A tryptophan sits on one of the helices of our target, a NADAR family protein from Streptomycetaceae, with leucines nearby and charged side chains all around. Facing it is a 90-residue minibinder. The structures and binding effects that follow may be plausible, but all are computed and none is measured.

The target sequence: MTGAVPHRVEDRAVRSYWALSAADPAVHDQIRDTESGRDADELGGRVERRAHWHLKRLAVMRGLLEAKFTQHPALAEILLDTGDSRISYTGLSDSPFWRDIPDHRGRNWMGRLLELTRSELVIQRTLGPTDRSKQ

The starting binder: MEELTLREHFERARAAGSTVARILPDYEDDEEEIPVYVFFFGRADPSRMTPEEYRMPLDEIVARVRELVRELLPGGRAFLHDEDGSTREI

Predicted complex (target, then binder):
């Protein structure tokens, strides 16, 4: 039942997320310049966070994913092809919050946010013919 | 950190022009400070409700969200994200 989304689909969002999380602007640039989401995760996981980051991280990642899928229609189709299956994300190395971890059941918030983004795309496609304000 | 009532979240969503509310039940508790119910209103930051509201049974929180959408978000819609990955309008 679990749908798989290719790791590269999230790479830009992951790089931006960790770069934005860094308290030091120079570290921000280092993370942004990494070649993959995994490299960004490894570097970003070791640096000092912006103040109150644990309160902001869901909103930040949500915005980054929304922007990515809006800007890249082909990626949106891949996401929609997962139907209504649970999306399990295992791409971040040591983030029980973001990833699904079978033995510990990680929180899988990346997968949950991808499911939320998928739902928004479906809604956008089903709203087109129903503009009641024109009646 | 600001704790708002559910009504205050809806009022902020209306001021921001959002017309969709999403309920994501957090079925696993941990040392993170994420509330039992996480709400998204368009681009508004997810925020905690007061503990009394977070502890409502799911059926009760769904009924309250329906009332608030009807009252505060003209033409608004609300959705529940189930743990199997599916989404349904409420």
């Amino acid at each position: 039942m679990t749908g798989a989304v290719p790791h590269r689909v999230e790479d830009r969002a992951v790089r931006s997320y960790w770069a934005l999380s860094a308290a030091d602007p120079a570290v921000h640039d280092q993370i942004r310049d990494t070649e993959s989401g995994r490299d960004a995760d490894e570097l970003g996981g070791r640096v000092e966070r912006r103040a109150h980051w644990h309160l902001k991280r869901l909103a930040v990642m949500r915005g980054l994913l929304e922007a990515k899928f809006t800007q890249h229609p082909a990626l949106a189709e891949i996401l929609l092809d997962t139907g209504d299956s649970r999306i399990s994300y295992t791409g971040l190395s040591d983030s029980p919050f973001w990833r699904d971890i079978p033995d510990h059941r990680g929180r899988n918030w990346m997968g949950r946010l991808l499911e939320l983004t998928r739902s928004e795309l479906v809604i956008q496609r089903t709203l087109g013919p129903t503009d009641r304000s024109k009646q | 950190m600001e704790e708002l009532t559910l009504r205050e979240h809806f009022e902020r969503a209306r001021a921001a022009g959002s017309t969709v509310a999403r309920i994501l039940p957090d079925y696993e508790d941990d040392e993170e400070e994420i509330p039992v119910y996480v709400f998204f209103f368009g681009r508004a930051d997810p925020s905690r409700m007061t503990p009394e509201e977070y502890r409502m049974p799911l059926d009760e929180i769904v009924a309250r969200v329906r009332e608030l959408v009807r009252e505060l978000l003209p033409g608004g819609r609300a959705f529940l994200h189930d743990e199997d990955g599916s989404t349904r309008e409420i």

At the start, the binder's strands lie against the target's helices. Binder Leu24 and Val38 touch that tryptophan, Trp109, while binder Phe40 rests against target Arg62, Leu113 and Leu116. Charges pair up around them: binder Asp26 with target Arg107 and Arg112, and binder Arg22 with target Glu120. Each candidate is made from the running best and compared with it.

Checked in silico, arginine 77 to leucine looks like a binder upgrade. Arg77, on the binder's fourth strand, lies against target Leu127, whereas the leucine has no steady partner. Elsewhere, the backbone of binder Gly42 gains a hydrogen bond to target Arg62. Removing a charge from beside a greasy residue may help, though the contacts offer no direct explanation. Leu77 is carried forward.

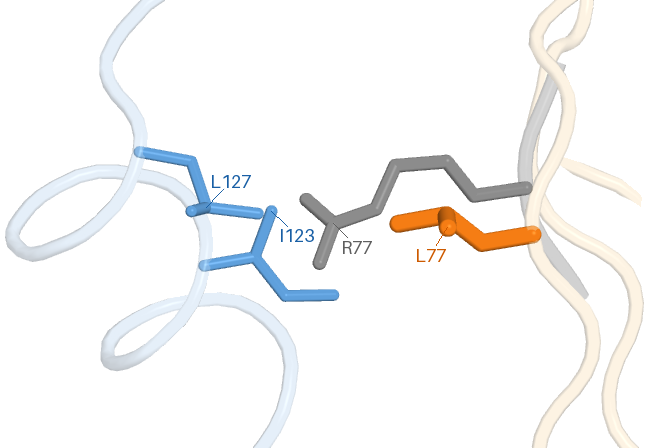
Arginine 77 to leucine near target Ile123 and Leu127, with the old side chain in gray, the new one in orange and target residues in blue. The close-ups each come from a single predicted structure, whose polar contacts are dashed; the text goes by what most predictions agree on, which may be fewer bonds.

Grafting glutamate 32 to glutamine, proline 46 to methionine, glutamate 83 to aspartate and glycine 85 to asparagine onto the running best greatly loosens its predicted grip. On the fifth strand, Gly85 has a backbone hydrogen bond to target Arg118, which the asparagine trades for glancing contacts. The binder shifts, and its Asp84 loses a backbone bond to target Arg86. Among the loop replacements, Met46 adds contact with target Leu58, while positions 32 and 83 hardly engage before or after. No single replacement can be blamed from this candidate.

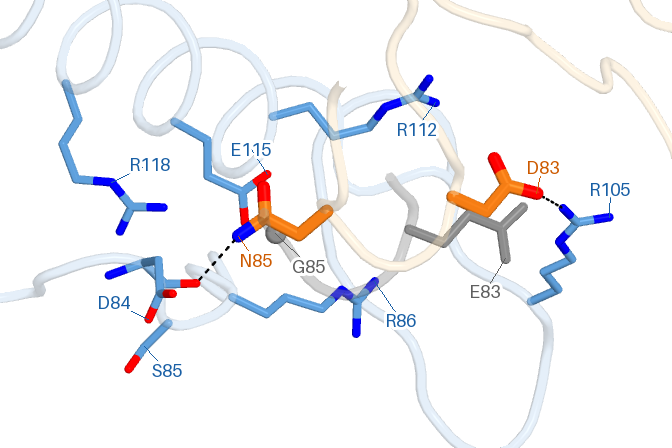
Glycine 85 to asparagine and glutamate 83 to aspartate, with target residues including Arg86, Arg105 and Arg118.

For glycine 42 to glutamine, the computed result is a large loss in binding relative to the running best. This loop position keeps its backbone bond to target Arg62, but the binder moves. Despite new bonds elsewhere, binder Arg22 lets go of target Ser119 and Glu120, and binder Asp26 of target Arg112. The long side chain may be hard to accommodate here.

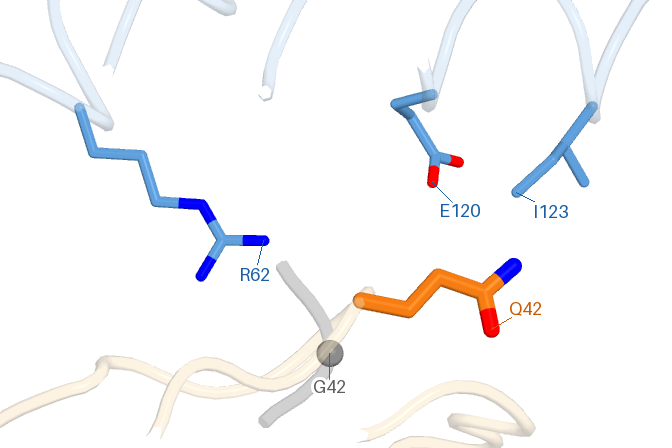
Glycine 42 to glutamine, with target Arg62, Glu120 and Ile123.

In silico, the combination of arginine 22 to glutamine, aspartate 26 to serine, phenylalanine 39 to isoleucine and leucine 73 to phenylalanine looks like a wash. Gln22, on the first strand, still reaches target Leu116 and Ser119 but cannot form the salt bridge to Glu120. Ser26 swaps the aspartate's salt bridges and Trp109 contact for a hydrogen bond to target Arg107. Positions 39 and 73 stay out of steady contact. New interactions in the shifted pose, such as binder Val20 against target Ile123, may offset the losses. The running best stays.

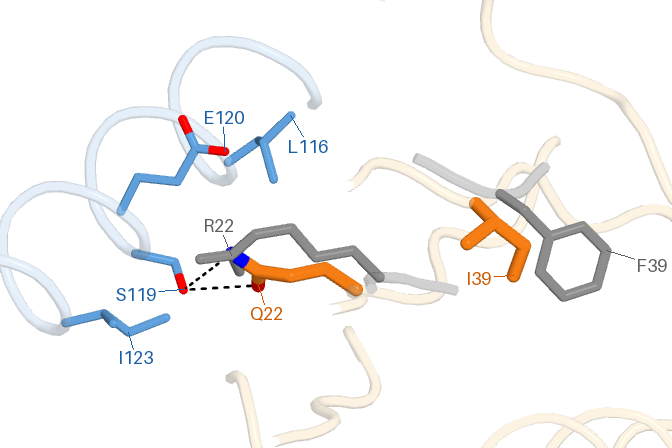
Arginine 22 to glutamine and phenylalanine 39 to isoleucine, with target Leu116, Ser119, Glu120 and Ile123.

Putting histidine 81 to tryptophan into the running best is predicted to weaken its hold severely. His81 sits on the fourth strand against target Leu116, and with tryptophan there the binder cannot be placed reliably. A leucine usually welcomes an aromatic neighbor, so the larger double ring may simply lack room.

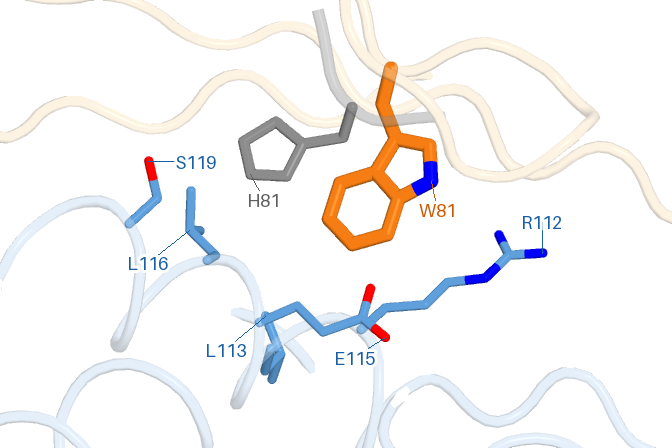
Histidine 81 to tryptophan, with target Arg112, Leu113, Glu115, Leu116 and Ser119.

Modeled binding for glutamate 32 to arginine comes out level with the running best. The loop glutamate only grazes target His104, and the arginine finds no lasting partner, which may be why reversing the charge matters little. In the shifted pose, binder Tyr37 picks up target Leu58 and Trp109 as binder Val38 leaves Trp109. The replacement is not kept.

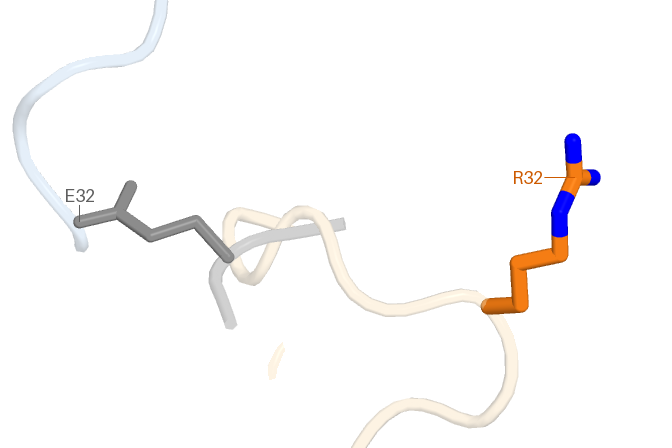
Glutamate 32 to arginine, with the old binder laid onto the new pose and no target residue close enough to draw.

Checked computationally, methionine 49 to leucine looks like an even trade. This loop residue goes from no steady contact to brushing target Arg62. As the pose adjusts, binder Glu28 gains a salt bridge to target Arg86 while binder Asp26 loses its bridge to target Arg112. The exchanges seem to cancel, and Met49 stays.

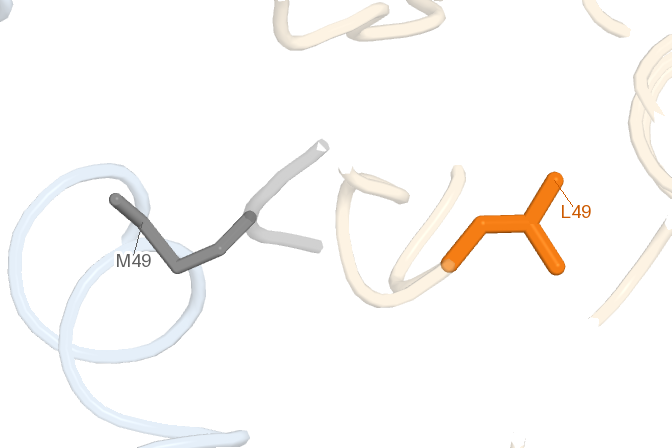
Methionine 49 to leucine, with the old binder laid onto the new pose and no target residue near enough to show.

Grafting on leucine 24 to glutamate, aspartate 26 to proline, arginine 43 to tyrosine and glutamate 83 to proline sharply loosens the predicted grip. No dependable pose emerges. In the running best, Leu24 on the first strand covers target Trp109 and Leu116, an awkward place for a charge. In the loops, Asp26 pairs with target Arg107 and Arg112 and Arg43 with target Glu66, salt bridges that proline and tyrosine cannot make. Glu83 only skims target Arg86. Several of these replacements could be responsible.

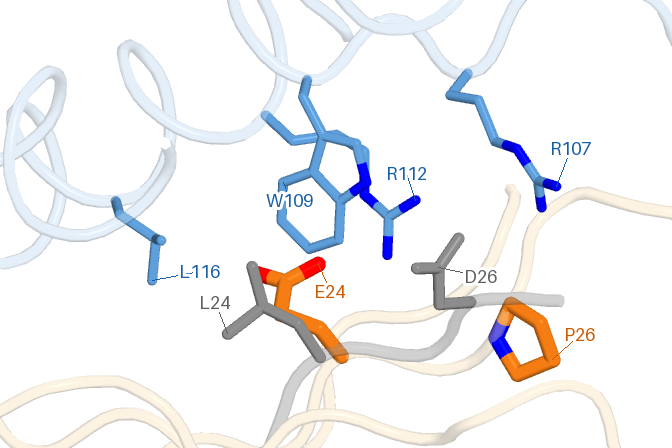
Leucine 24 to glutamate and aspartate 26 to proline, with target Arg107, Trp109, Arg112 and Leu116.

With aspartate 26 to glutamine alone, predicted binding falls far below the running best. Besides pairing with the two target arginines, the aspartate lies against target Trp109 and hydrogen bonds to it. The glutamine candidate has no trustworthy pose. Losing the negative charge is a likely contributor, but probably not the whole story, since a neutral serine was tolerated alongside other replacements.

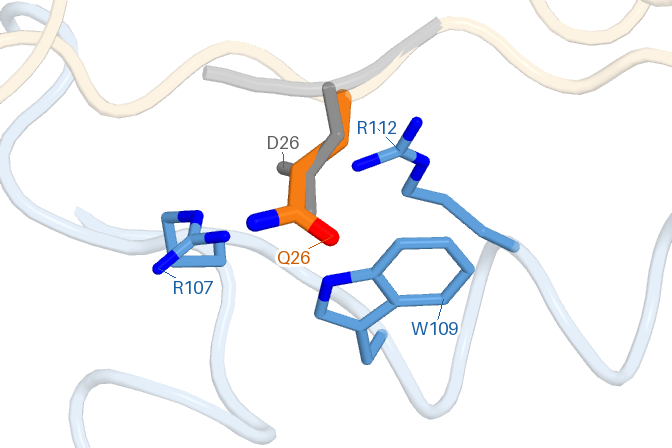
Aspartate 26 to glutamine, with the variant laid onto the earlier design's pose beside target Arg107, Trp109 and Arg112.

Tested together in silico, glycine 17 to arginine, leucine 24 to phenylalanine, aspartate 26 to asparagine and phenylalanine 40 to tyrosine look like a major downgrade. The binding arrangement becomes uncertain. Gly17 is a loop residue without steady contact, but the other positions all touch target Trp109. Phe40, on the second strand, also nestles against target Leu58, Arg62, Leu113 and Leu116. A hydroxyl in that largely greasy spot, extra bulk at 24 or the missing charge at 26 could each be costly.

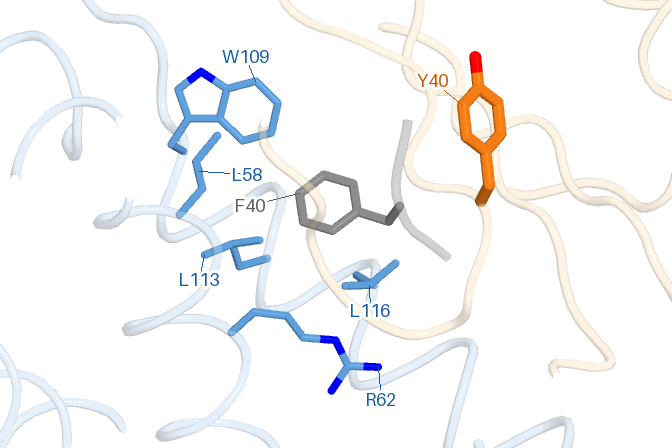
Phenylalanine 40 to tyrosine, with target Leu58, Arg62, Trp109, Leu113 and Leu116.

Adding glycine 85 to asparagine by itself greatly weakens the modeled grip. The glycine's backbone bonds to target Arg118, and the asparagine candidate never settles convincingly on the target. A backbone approaching this closely may leave little space for a side chain. This replacement could account for the earlier loss in the group that included it.

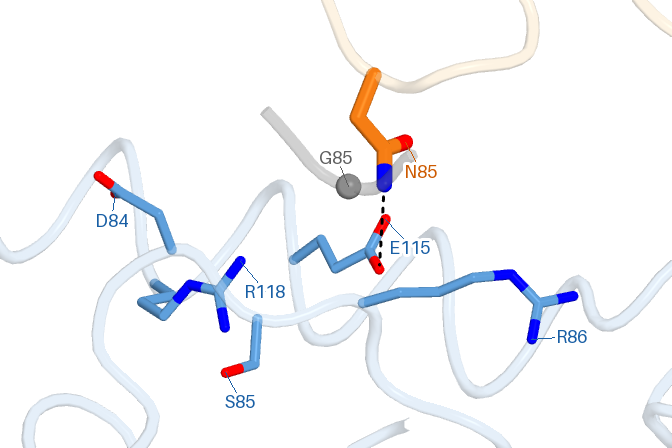
Glycine 85 to asparagine, with target Asp84, Ser85, Arg86, Glu115 and Arg118.

For glycine 42 to serine, computed binding shows a gain over the running best. The serine has no steady contact, so the glycine's bond to target Arg62 disappears. The binder shifts, bringing its Tyr37 onto target Leu58 and Trp109 and its Phe39 onto Arg62, while losing the links from its Val38 to Trp109 and its Asp26 to Arg112. The benefit seems indirect: a small side chain may encourage a seating that the longer glutamine does not. Ser42 joins Leu77 in the running best.

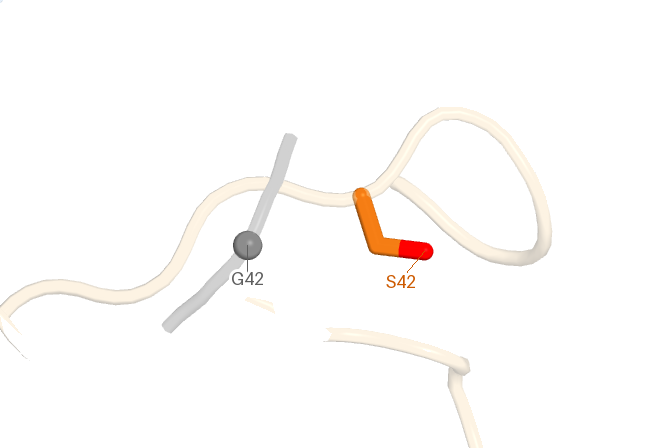
Glycine 42 to serine, with the old binder laid onto the new pose and no target residue within drawing distance.

Checked in silico, arginine 22 to tyrosine, tyrosine 27 to glutamine, phenylalanine 41 to arginine and aspartate 84 to proline look like a steep downgrade. Tyr22 hydrogen bonds to target Glu120 in place of the old salt bridge. On the second strand, Arg41 makes its own bridge to Glu120 but gives up the phenylalanine's contacts with target Arg62 and Leu116. In the loops, Gln27 meets target Arg112 and Pro84 meets target Arg86. The pose moves, and binder Glu83 loses its bonds to target Arg86 and Arg107. The cause is not isolated, but a new salt bridge clearly guarantees nothing.

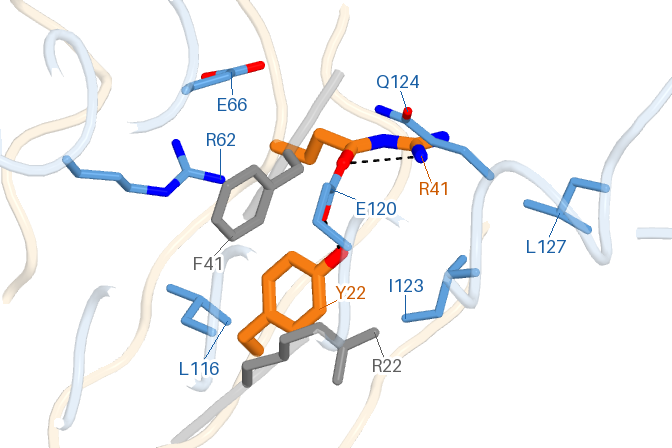
Phenylalanine 41 to arginine and arginine 22 to tyrosine, with target residues including Arg62, Leu116, Glu120 and Ile123.

Grafting threonine 87 to valine onto the running best leaves its predicted grip about the same. This fifth-strand threonine has no steady partner, and the similarly sized valine only brushes target Ser119 and Gln135. Little seems to depend on the hydroxyl in this pose, and Thr87 remains.

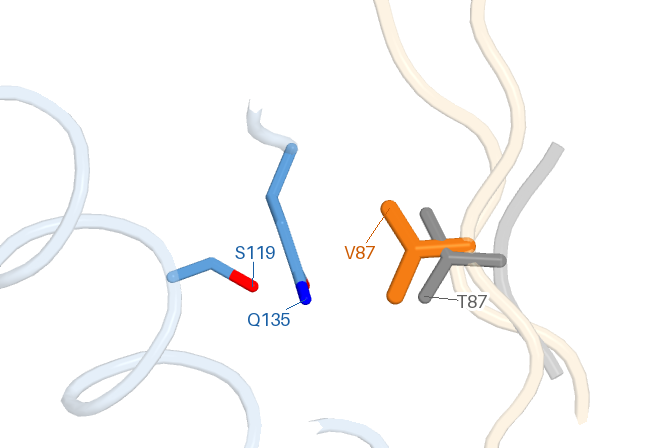
Threonine 87 to valine, with target Ser119 and Gln135.

Predicted binding for proline 51 to tryptophan shows a heavy loss against the running best. The loop proline rests on target Ala59, and the tryptophan leaves the complex without a credible pose. Alanine's tiny side chain allows a close approach, so a bulky ring may collide with the helix. The loop may also miss proline's stiffness.

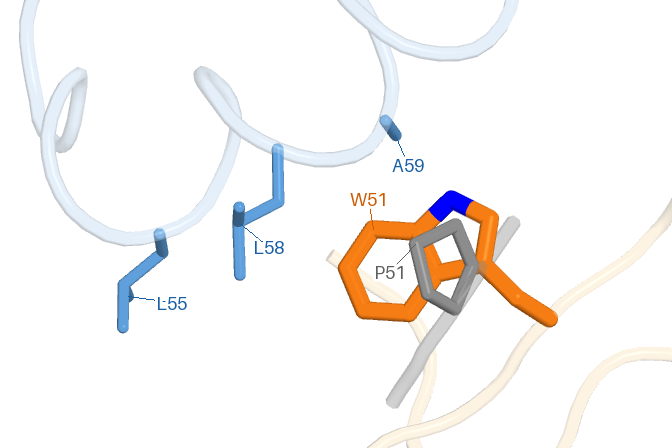
Proline 51 to tryptophan, with target Leu55, Leu58 and Ala59.

On its own, aspartate 84 to proline looks like a downgrade in silico. The binder's loop aspartate just touches target Arg86, and proline makes fuller contact. But the binder shifts, taking its Tyr37 off target Leu58 and Trp109 and its Phe39 off Arg62. Proline restricts the backbone and removes an amide hydrogen, which may improve a local contact at the expense of the overall fit.

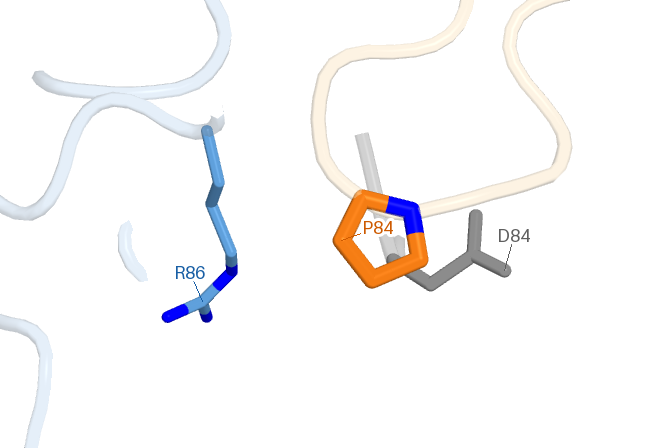
Aspartate 84 to proline, with target Arg86.

Introducing histidine 81 to glutamine is expected to loosen the grip considerably. In the running best, His81 lies on target Leu116 and its backbone bonds to target Arg112. Glutamine makes only faint contact, and in the altered pose binder Tyr37 and Asp26 lose interactions with target Trp109. Taken with the tryptophan result, this suggests the position suits a compact ring.

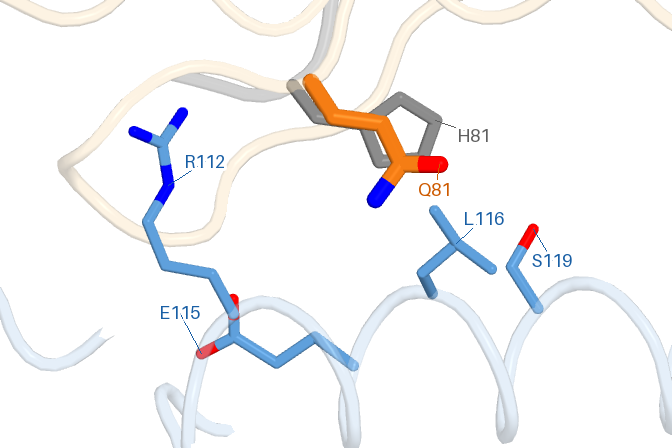
Histidine 81 to glutamine, with target Arg112, Glu115, Leu116 and Ser119.

For arginine 22 to histidine, aspartate 26 to glutamate, phenylalanine 41 to serine and tyrosine 54 to phenylalanine, the computed result is a gain in binding. His22 keeps contact with target Leu116 and turns the salt bridge with Glu120 into a hydrogen bond. Ser41 also bonds to Glu120, giving up the phenylalanine's packing. Glu26 preserves the negative charge and the interactions with target Arg107 and Trp109, while position 54, on the third strand, remains out of contact. The pose shifts, and binder Phe39 now reaches target Trp109 while binder Tyr37 bonds to Arg107. The credit belongs to the group, and all four are kept.

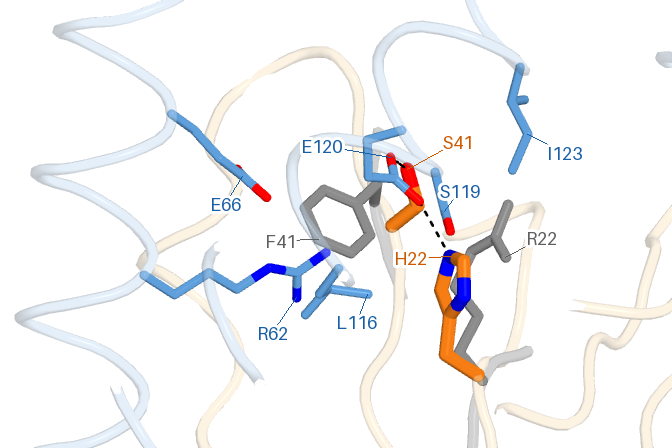
Arginine 22 to histidine and phenylalanine 41 to serine, with target residues including Arg62, Leu116, Ser119 and Glu120.

That candidate is the overall best, carrying His22, Glu26, Ser41, Ser42, Phe54 and Leu77. Its interface is modeled with confidence, and it is predicted to bind far better than the starting design.

Its sequence: MEELTLREHFERARAAGSTVAHILPEYEDDEEEIPVYVFFSSRADPSRMTPEEFRMPLDEIVARVRELVRELLPGGLAFLHDEDGSTREI

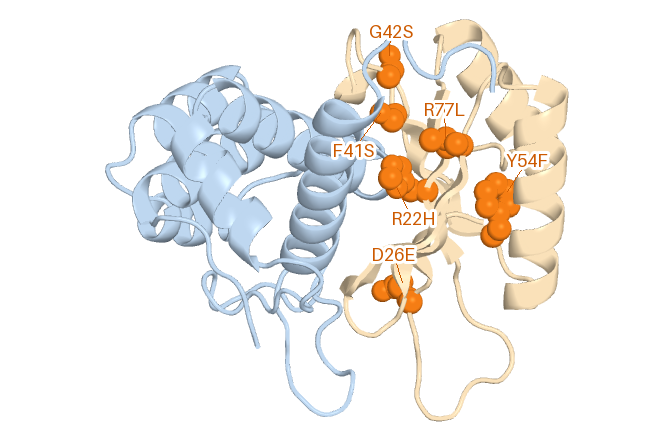
The whole final complex, with the target in pale blue, the binder in pale orange and side chains that differ from the start as orange spheres.

So what does this target want? The predictions favor hydrophobic and aromatic cover for target Trp109 and its neighbors Leu58, Leu113 and Leu116. Binder Leu24, Tyr37 and Phe39 supply it in the best design, with Phe39 occupying the patch that Phe40 held earlier. His81 adds a compact ring against target Leu116, and Phe79 meets target Ile123.

Around that center, they favor an acidic side chain at binder position 26, facing target Arg107 and Trp109. Target Glu120 can be served by hydrogen bond donors at binder positions 22 and 41, with no salt bridge required. The models also prefer glycine at binder position 85, where the backbone meets the target, proline at 51 beside target Ala59, a small serine at 42 and leucine over arginine at 77.

The replacements they disfavor are tryptophan at 51 or 81, glutamine at 26, 42 or 81, asparagine at 85 and proline at 84. Those tried at binder positions 32, 49 and 87 make little predicted difference. Because small replacements can reseat the whole binder, each new contact is best weighed against what is lost elsewhere.